Antibody variants against a PemK-like, MazF-like toxin

The target was a PemK-like, MazF-like toxin of a type II toxin-antitoxin system from Pseudomonadota.

Target sequence: MAIDLPQSGQVIRYSYLWHDEYGRGLEEGRKDRPCAVILALARDDGETQVVVLPITHSPPSDPSHAVAIPAATKQRLGLDDLPSFIVLTEANRFFWPGPDLRPFETDAGSRVVYGLLPRKLFLEVRDRFVQLARAGRAGFVPRSE

Starting antibody Fv, with heavy (HC) and light (LC) chains each numbered sequentially: VH: QVQLQESGPGLVKPSETLSLTCTVSGFSLNNRRLHWVRQAPGKGLEWLGVIRSGGRTEYNTPFTSRLTISVDTSKNQFSLKLSSVTAADTAVYYCARMLRSGKNHWGQGTLVTVSS VL: EIVLTQSPDFQSVTPKEKVTITCRASQSVYRFYHWYQQKPDQSPKLLIKHGSTRQSGIPSRFSGSGSGTDFTLTINSLEAEDAATYYCQQAYINHSTFGQGTKLEIK

Modelled complex:
């Protein structure tokens, strides 16, 4: 399966590793989930660094820690019809394409990308995540190759 | 020290189910990217499948209808069942742990012969 | 399915010579390809991971290079103990495959 270069704003299927799971020494997330790409940075050595945020059905206890995804956006991306939230308090970091990408089948074949977030939603998610990260309130999990 | 050890019958009759167990020590099955690989006499390595965290499995395409990989955490074991065997399934069977950090650990392998 | 084709299948070589084993993938596996050595009656041993990362304890005469579709294992000055069968492996995403193997013998 050929995999295109990543774009910021894409939603991908990924074996996300929660920060607390990483702290307990686990190396793979317990399920595959949609994740939002907030950074895709081409490096001088030809590798592309990617930062992704997890999407979950669990509403945040603090509303400032997540962004709800509009139902229309979920429908366009082909996600389920349950309420979903982009979590802003942690991320996974890896080099693309990485061993944690998870293909899913469509009528058009196997893919790892659901589609793009709307531009306004992406900018809100990115800016709020950066604010939390600068304040030391976002955890990063580096994913090994 | 990490160790993997295959065990099971060395002889299986055609049409029956080949059943092997890999007993592990030196790590928790919570780090569960565990593989089965086989090698027919005089032939190359053939990847059979993997069990991942959360009990998720992936099987090599020719084996999807016959292969089951499972785990028993209470015994620190994971297993392989291959149904409807023929002489073509005669091989040395290896279990292996392939960590993302580059460390690989293989069992010694166990020969299974499929014969009347 | 990703098919790996090795070349050559067999080579008889003189000590101190440079040996190159090639592996071609039917589609790109990016950097998710590895090299193994297997001596008779032994389990396979990982030599090089992710194309070029030599594993601990592997002599510096072994090196790997290439692209996601065409990659090589090089032994720069063959020693008698290097007589073995060598396999490339792809471990891209969830499935894995091995090449058919390259057997090296010492003249």
């Amino acid at each position: 399966m050929a995999i295109d270069l990543p774009q910021s704003g894409q939603v991908i299927r990924y074996s996300y590793l929660w920060h607390d799971e990483y702290g307990r020494g686990l190396e793979e997330g317990r399920k595959d989930r949609p994740c939002a790409v907030i950074l895709a940075l081409a490096r001088d050595d030809g590798e592309t660094q990617v930062v992704v945020l997890p999407i979950t059905h669990s509403p945040p206890s603090d509303p400032s820690h997540a962004v709800a995804i509009p139902a229309a956006t979920k429908q366009r991306l082909g996600l389920d019809d349950l309420p979903s939230f982009i979590v802003l308090t942690e991320a996974n970091r890896f080099f693309w394409p990485g061993p944690d990408l998870r293909p899913f089948e469509t009528d058009a074949g196997s893919r790892v990308v659901y589609g793009l977030l709307p531009r306004k939603l992406f900018l809100e998610v990115r800016d709020r995540f950066v604010q939390l990260a600068r304040a030391g309130r976002a955890g990063f999990v580096p994913r090994s190759e | 020290q990490v160790q993997l050890q295959e065990s099971g019958p060395g002889l299986v009759k055609p049409s029956e189910t080949l059943s092997l167990t890999c007993t592990v020590s030196g790590f928790s099955l919570n780090n569960r990217r565990l593989h089965w690989v086989r090698q027919a006499p005089g032939k190359g390595l053939e990847w059979l499948g993997v069990i991942r965290s959360g009990g998720r499995t992936e099987y090599n395409t020719p084996f999807t209808s016959r292969l089951t990989i499972s785990v028993d955490t209470s015994k620190n074991q994971f297993s392989l069942k291959l149904s409807s065997v023929t002489a073509a399934d005669t091989a040395v069977y290896y279990c292996a742990r392939m960590l993302r950090s580059g460390k690989n650990h293989w069992g010694q392998g166990t020969l299974v012969t499929v014969s009347s | 399915e990703i098919v790996l084709t090795q070349s050559p299948d067999f080579q008889s070589v003189t000590p101190k010579e440079k040996v190159t084993i090639t592996c071609r993938a039917s589609q790109s596996v990016y950097r998710f390809y590895h090299w193994y050595q297997q001596k008779p009656d032994q389990s396979p041993k990982l030599l090089i991971k992710h194309g070029s990362t030599r594993q601990s304890g592997i002599p510096s005469r072994f090196s790997g290079s290439g692209s996601g579709t065409d990659f090589t294992l090089t032994i720069n000055s063959l020693e008698a103990e290097d007589a073995a069968t060598y396999y490339c492996q792809q471990a891209y995403i969830n499935h894995s495959t091995f090449g058919q193997g390259t057997k090296l013998e010492i003249k």

Every structure and binding outcome described here was predicted by computation rather than measured.

Mutant 1. HC R33Q was predicted to improve binding and became the template. HC Arg33 had formed a salt bridge with target Glu28 while sitting near the positive charge of target Arg102. Glutamine only grazed Glu28, but HC Asn31 gained hydrogen bonds to the target backbone at Gly25 and Glu27. In this setting, those bonds and reduced repulsion may have outweighed the losses.

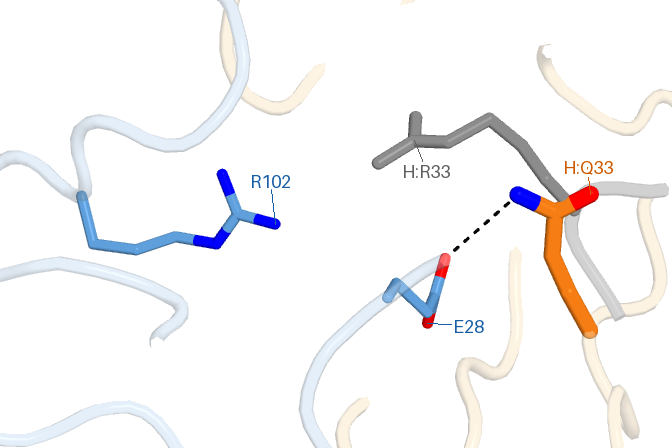
HC R33Q beside target Glu28 and Arg102, with the old side chain gray, the new one orange and target residues blue. In every panel, a dashed line is a polar contact in that particular model; the text counts only contacts that most of the models share.

Mutant 2. HC N31R brought a large predicted loss. Asparagine had bonded to the backbone of target Gly25 and Glu27 and rested against Leu26 and Glu27. Arginine found no lasting contact in this mutant, which probably left those losses uncompensated. The template stayed as it was.

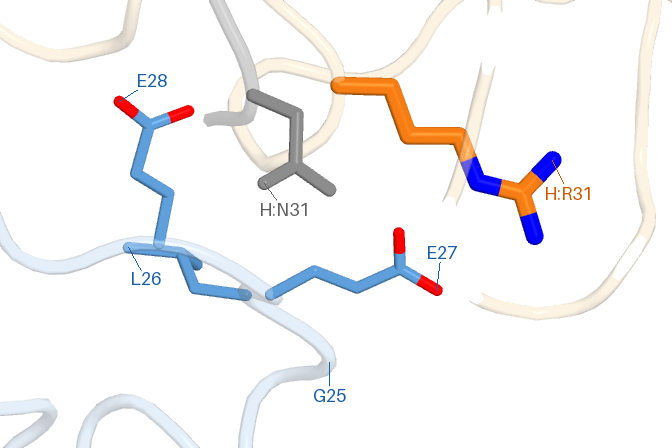
HC N31R with the target stretch from Gly25 to Glu28.

Mutant 3. LC Q27E left predicted binding essentially unchanged and was not kept. Glutamine and glutamate both hydrogen-bonded to the backbone of target Met1, so the added charge apparently mattered little.

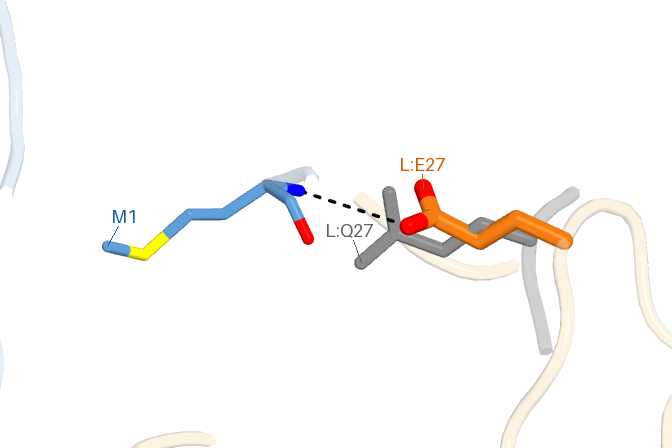
LC Q27E next to target Met1.

Mutant 4. HC N31R/LC Y92L gave a predicted gain and became the new template. This time HC Arg31 formed a salt bridge with target Glu21, lay along Leu26, Glu28, Gly29 and Arg30, and paired its backbone with that of Glu27 and Glu28. Its neighbor HC Arg32 gained a salt bridge to target Glu27. LC Leu92 sat against target Pro97, just as tyrosine had. Only that leucine separated this mutant from mutant 2, but its contacts did not explain why the arginine now engaged.

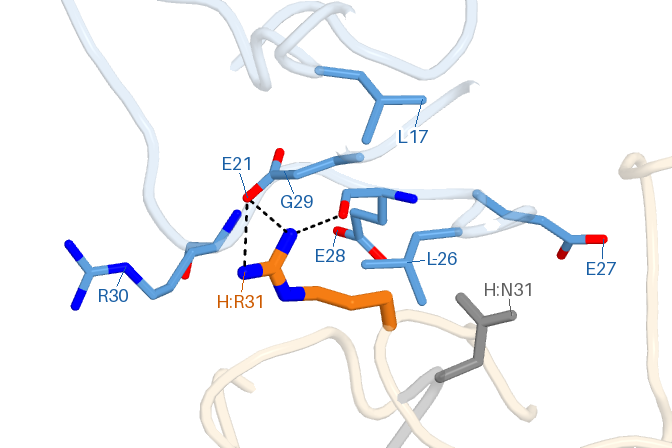
HC N31R with target Leu17, Glu21 and the loop from Leu26 to Arg30.

Mutant 5. HC R31N/R52F ranked far lower than the template and was dropped. It removed both the arginine that reached target Glu21 and HC Arg52, which had paired with target Asp32 and leaned on Arg102. The antibody could not be placed reliably, so the new contacts were unknown, and this pair alone could not show which mutation was responsible.

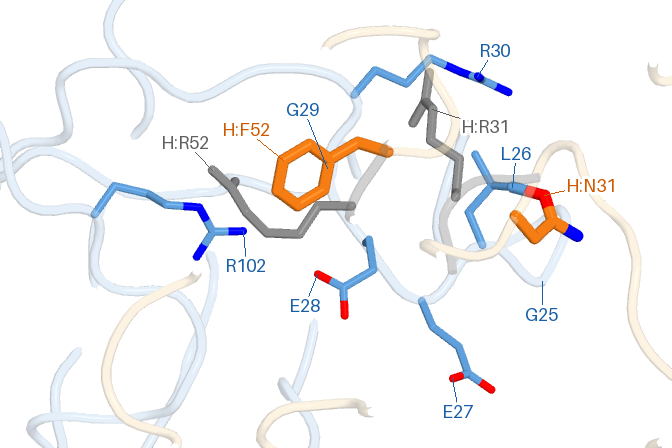
HC R31N/R52F with target Gly25 to Arg30 and Arg102.

Mutant 6. With HC Q33W/R52V, the modelled interaction got much weaker. Tryptophan made more contact than glutamine had, hydrogen-bonding to target Glu28 and pressing against Arg102. Valine touched Glu28 but could not replace the salt bridge from HC Arg52 to target Asp32. That lost charge pair was a plausible cause, though neither mutation was tested separately. Neither was kept.

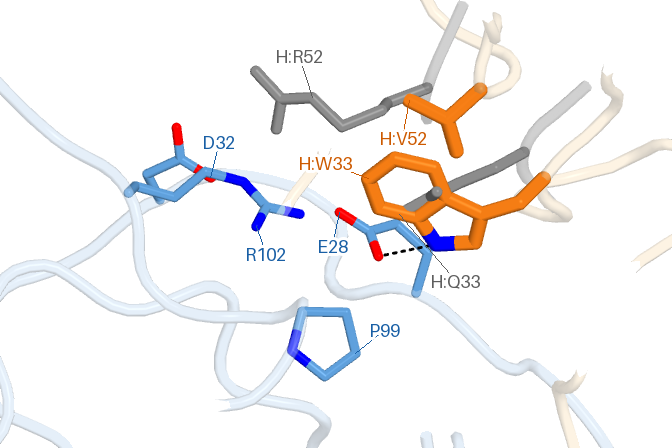
HC Q33W/R52V among target Glu28, Asp32, Pro99 and Arg102.

Mutant 7. HC R32W was predicted to impair binding severely and was set aside. Arginine had formed a salt bridge with target Glu27 and bonded to the Gly25 backbone, whereas tryptophan merely brushed Glu28. HC Arg31 also lost its backbone pairing with the target, suggesting that the bulky, neutral ring disturbed the fit of the surrounding loop.

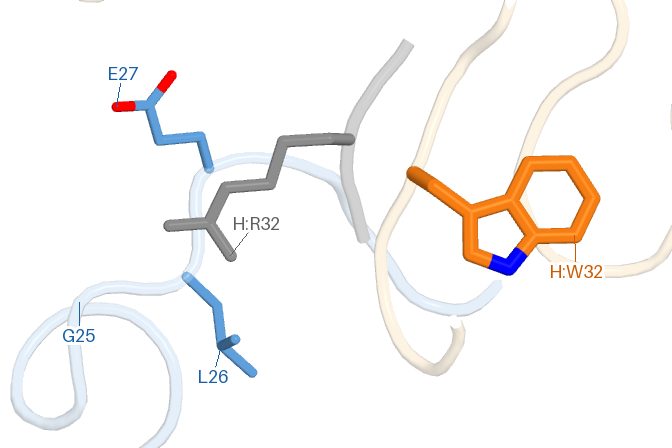
HC R32W beside target Gly25, Leu26 and Glu27.

Mutant 8. HC R52F sharply reduced predicted binding and was discarded. As with mutant 5, no dependable arrangement of the complex emerged, so this mutation was enough to do the damage even with HC Arg31 present. Phenylalanine's inability to form a salt bridge with target Asp32 was a likely reason.

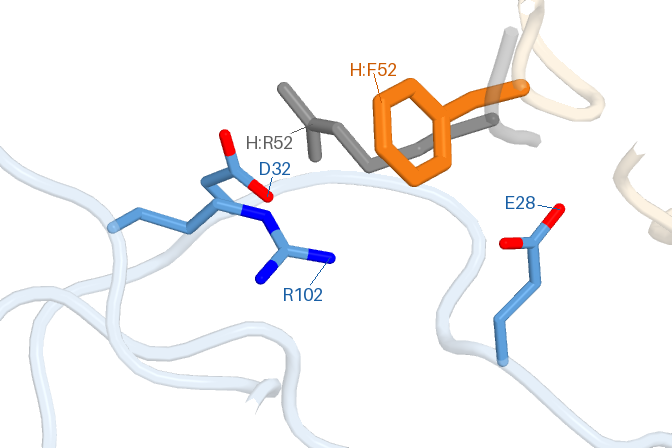
HC R52F with target Glu28, Asp32 and Arg102.

Mutant 9. LC Y30H/R31L produced a large predicted loss, leaving the template in place. Tyrosine had bonded to the backbone of target Ile3 and nestled against Leu5, Trp96 and Pro97, while the smaller histidine retained only Pro97. Leucine still touched target Glu47 but lacked the salt bridge that LC Arg31 had made there. Either loss, or both, could have driven the result.

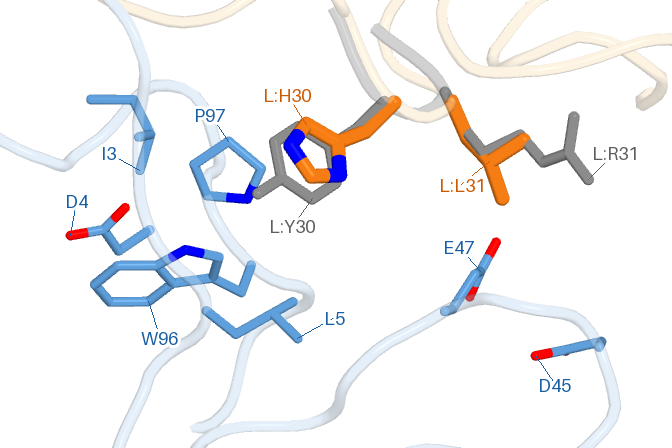
LC Y30H/R31L with target Ile3 to Leu5, Asp45, Glu47, Trp96 and Pro97.

Mutant 10. HC R100Y/LC R31H ranked far lower and was not carried forward. HC Arg100 had paired with target Asp100, and LC Arg31 with target Glu47. Neutral tyrosine and mostly neutral histidine would be poor substitutes in those salt bridges, but the modelled complex was too uncertain to reveal what either did.

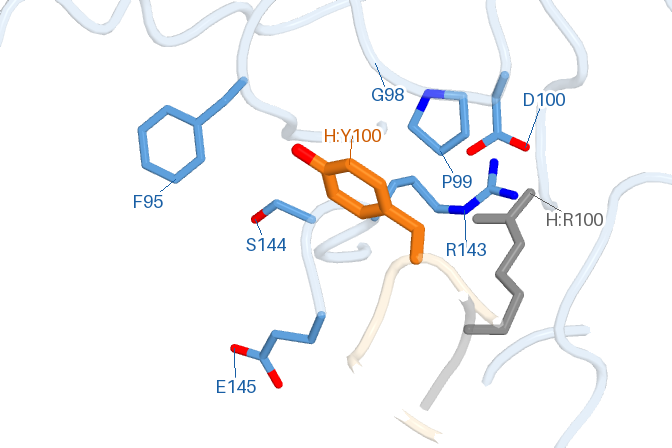
HC R100Y near target Phe95, Gly98 to Asp100 and Arg143 to Glu145.

Mutant 11. HC R56W/LC F32D made the modelled interaction far weaker and was rejected. HC Arg56 had formed a salt bridge with target Asp32, and tryptophan held no consistent contact in its place. LC Phe32 had covered target Trp96, Pro97 and Gly98, a largely nonpolar patch that aspartate hardly reached. The mutant thus gave up charge pairing and ring packing together, and their costs could not be separated.

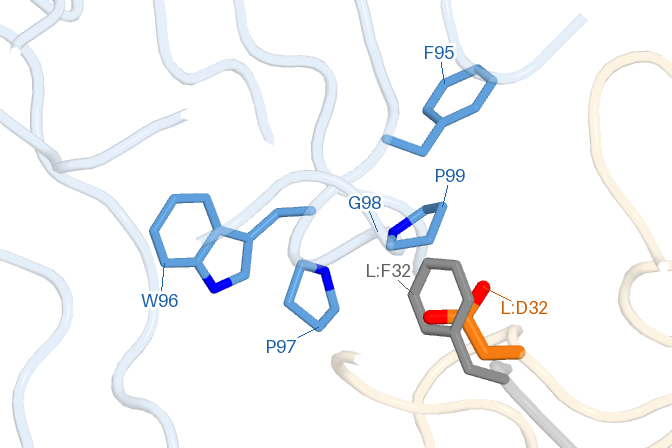
LC F32D beside the target stretch from Phe95 to Pro99.

Mutant 12. HC Q33R improved predicted binding and became the template. Where glutamine had made only glancing contact, arginine formed salt bridges with target Glu28 and Asp100 and bonded to the Pro99 backbone. HC Arg56 also gained hydrogen bonds to the target backbone at Gly29 and Arg30. This reversed mutant 1, yet both steps were predicted gains. With HC Arg31 and LC Leu92 present, HC Arg33 reached partners it had lacked at the start, perhaps enough to offset its closeness to target Arg102.

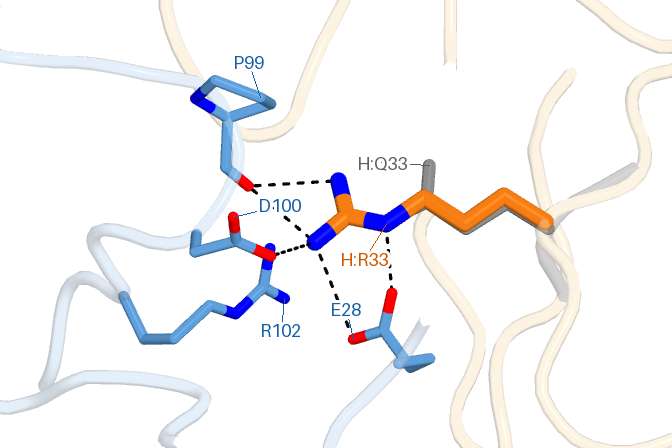
HC Q33R among target Glu28, Pro99, Asp100 and Arg102.

Mutant 13. HC S53T/LC F32L led to a steep predicted loss and was not adopted. Threonine kept serine's contact with target Glu28 and added Arg30. Leucine only skimmed target Pro97 to Pro99, losing phenylalanine's packing against Trp96, Pro97 and Gly98. Together with mutant 11, this suggested that the patch preferred a broad ring, although LC Phe32 was never changed alone.

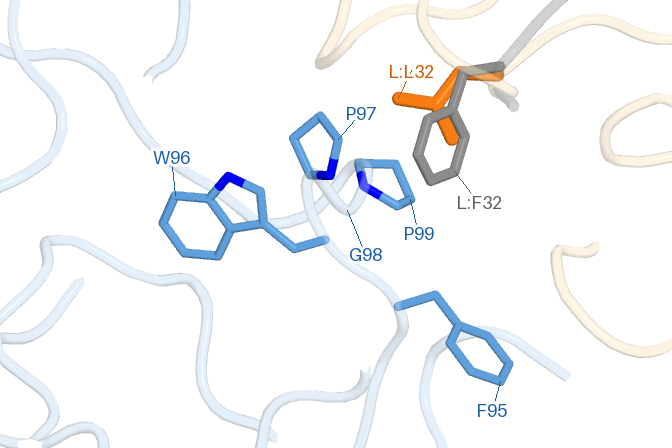
LC F32L with target Phe95 to Pro99.

Mutant 14. HC R52Y was predicted to impair binding greatly, and the template stood. Arginine had formed salt bridges with target Glu28 and Asp32, while the tyrosine mutant yielded no trustworthy model of the complex. Like phenylalanine and valine, tyrosine lacked the positive charge that this position appeared to need.

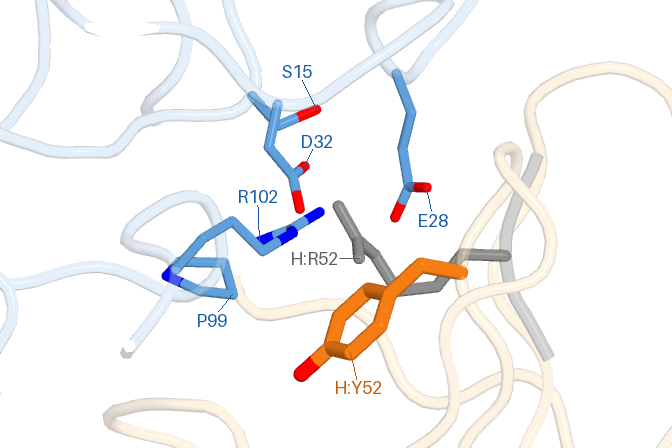
HC R52Y with target Ser15, Glu28, Asp32, Pro99 and Arg102.

The best design overall was mutant 12. It differed from the start only by HC N31R/LC Y92L, ranked far higher, and had a confidently predicted interface.

Final sequence: VH: QVQLQESGPGLVKPSETLSLTCTVSGFSLNRRRLHWVRQAPGKGLEWLGVIRSGGRTEYNTPFTSRLTISVDTSKNQFSLKLSSVTAADTAVYYCARMLRSGKNHWGQGTLVTVSS VL: EIVLTQSPDFQSVTPKEKVTITCRASQSVYRFYHWYQQKPDQSPKLLIKHGSTRQSGIPSRFSGSGSGTDFTLTINSLEAEDAATYYCQQALINHSTFGQGTKLEIK

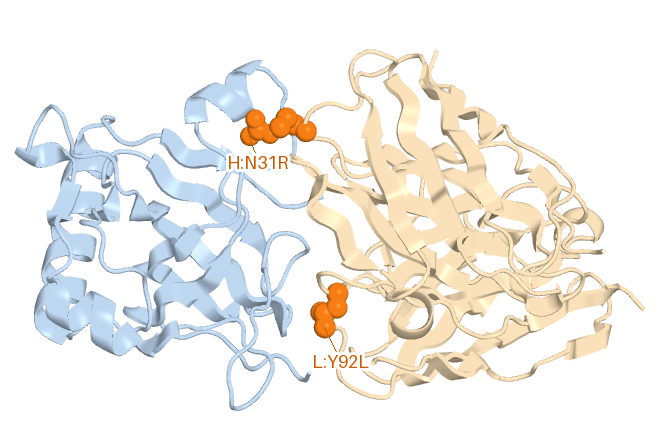
The final complex, with the target pale blue, the antibody pale orange and the side chains changed by HC N31R/LC Y92L as orange spheres.

Against this target, the predictions favored long, positively charged HC side chains facing acidic residues. HC Arg31 paired with target Glu21, HC Arg32 and Arg97 with target Glu27, HC Arg33 and Arg100 with target Glu28 and Asp100, and HC Arg52 and Arg56 with target Asp32. Single mutations gave the clearest support for arginine at HC positions 32 and 52. At HC positions 31 and 33, its value depended on the rest of the sequence.

On the LC, the predictions favored aromatic rings at positions 30 and 32 against target Trp96 and Pro97, arginine at 31 for target Glu47, and leucine at 92 in combination with HC Arg31. These preferences were less certain because they came from paired mutations. LC position 27 accepted either glutamine or glutamate. The changes to avoid were trading salt-bridging arginines for aromatic or other neutral side chains, and shrinking the rings over the target's nonpolar patch.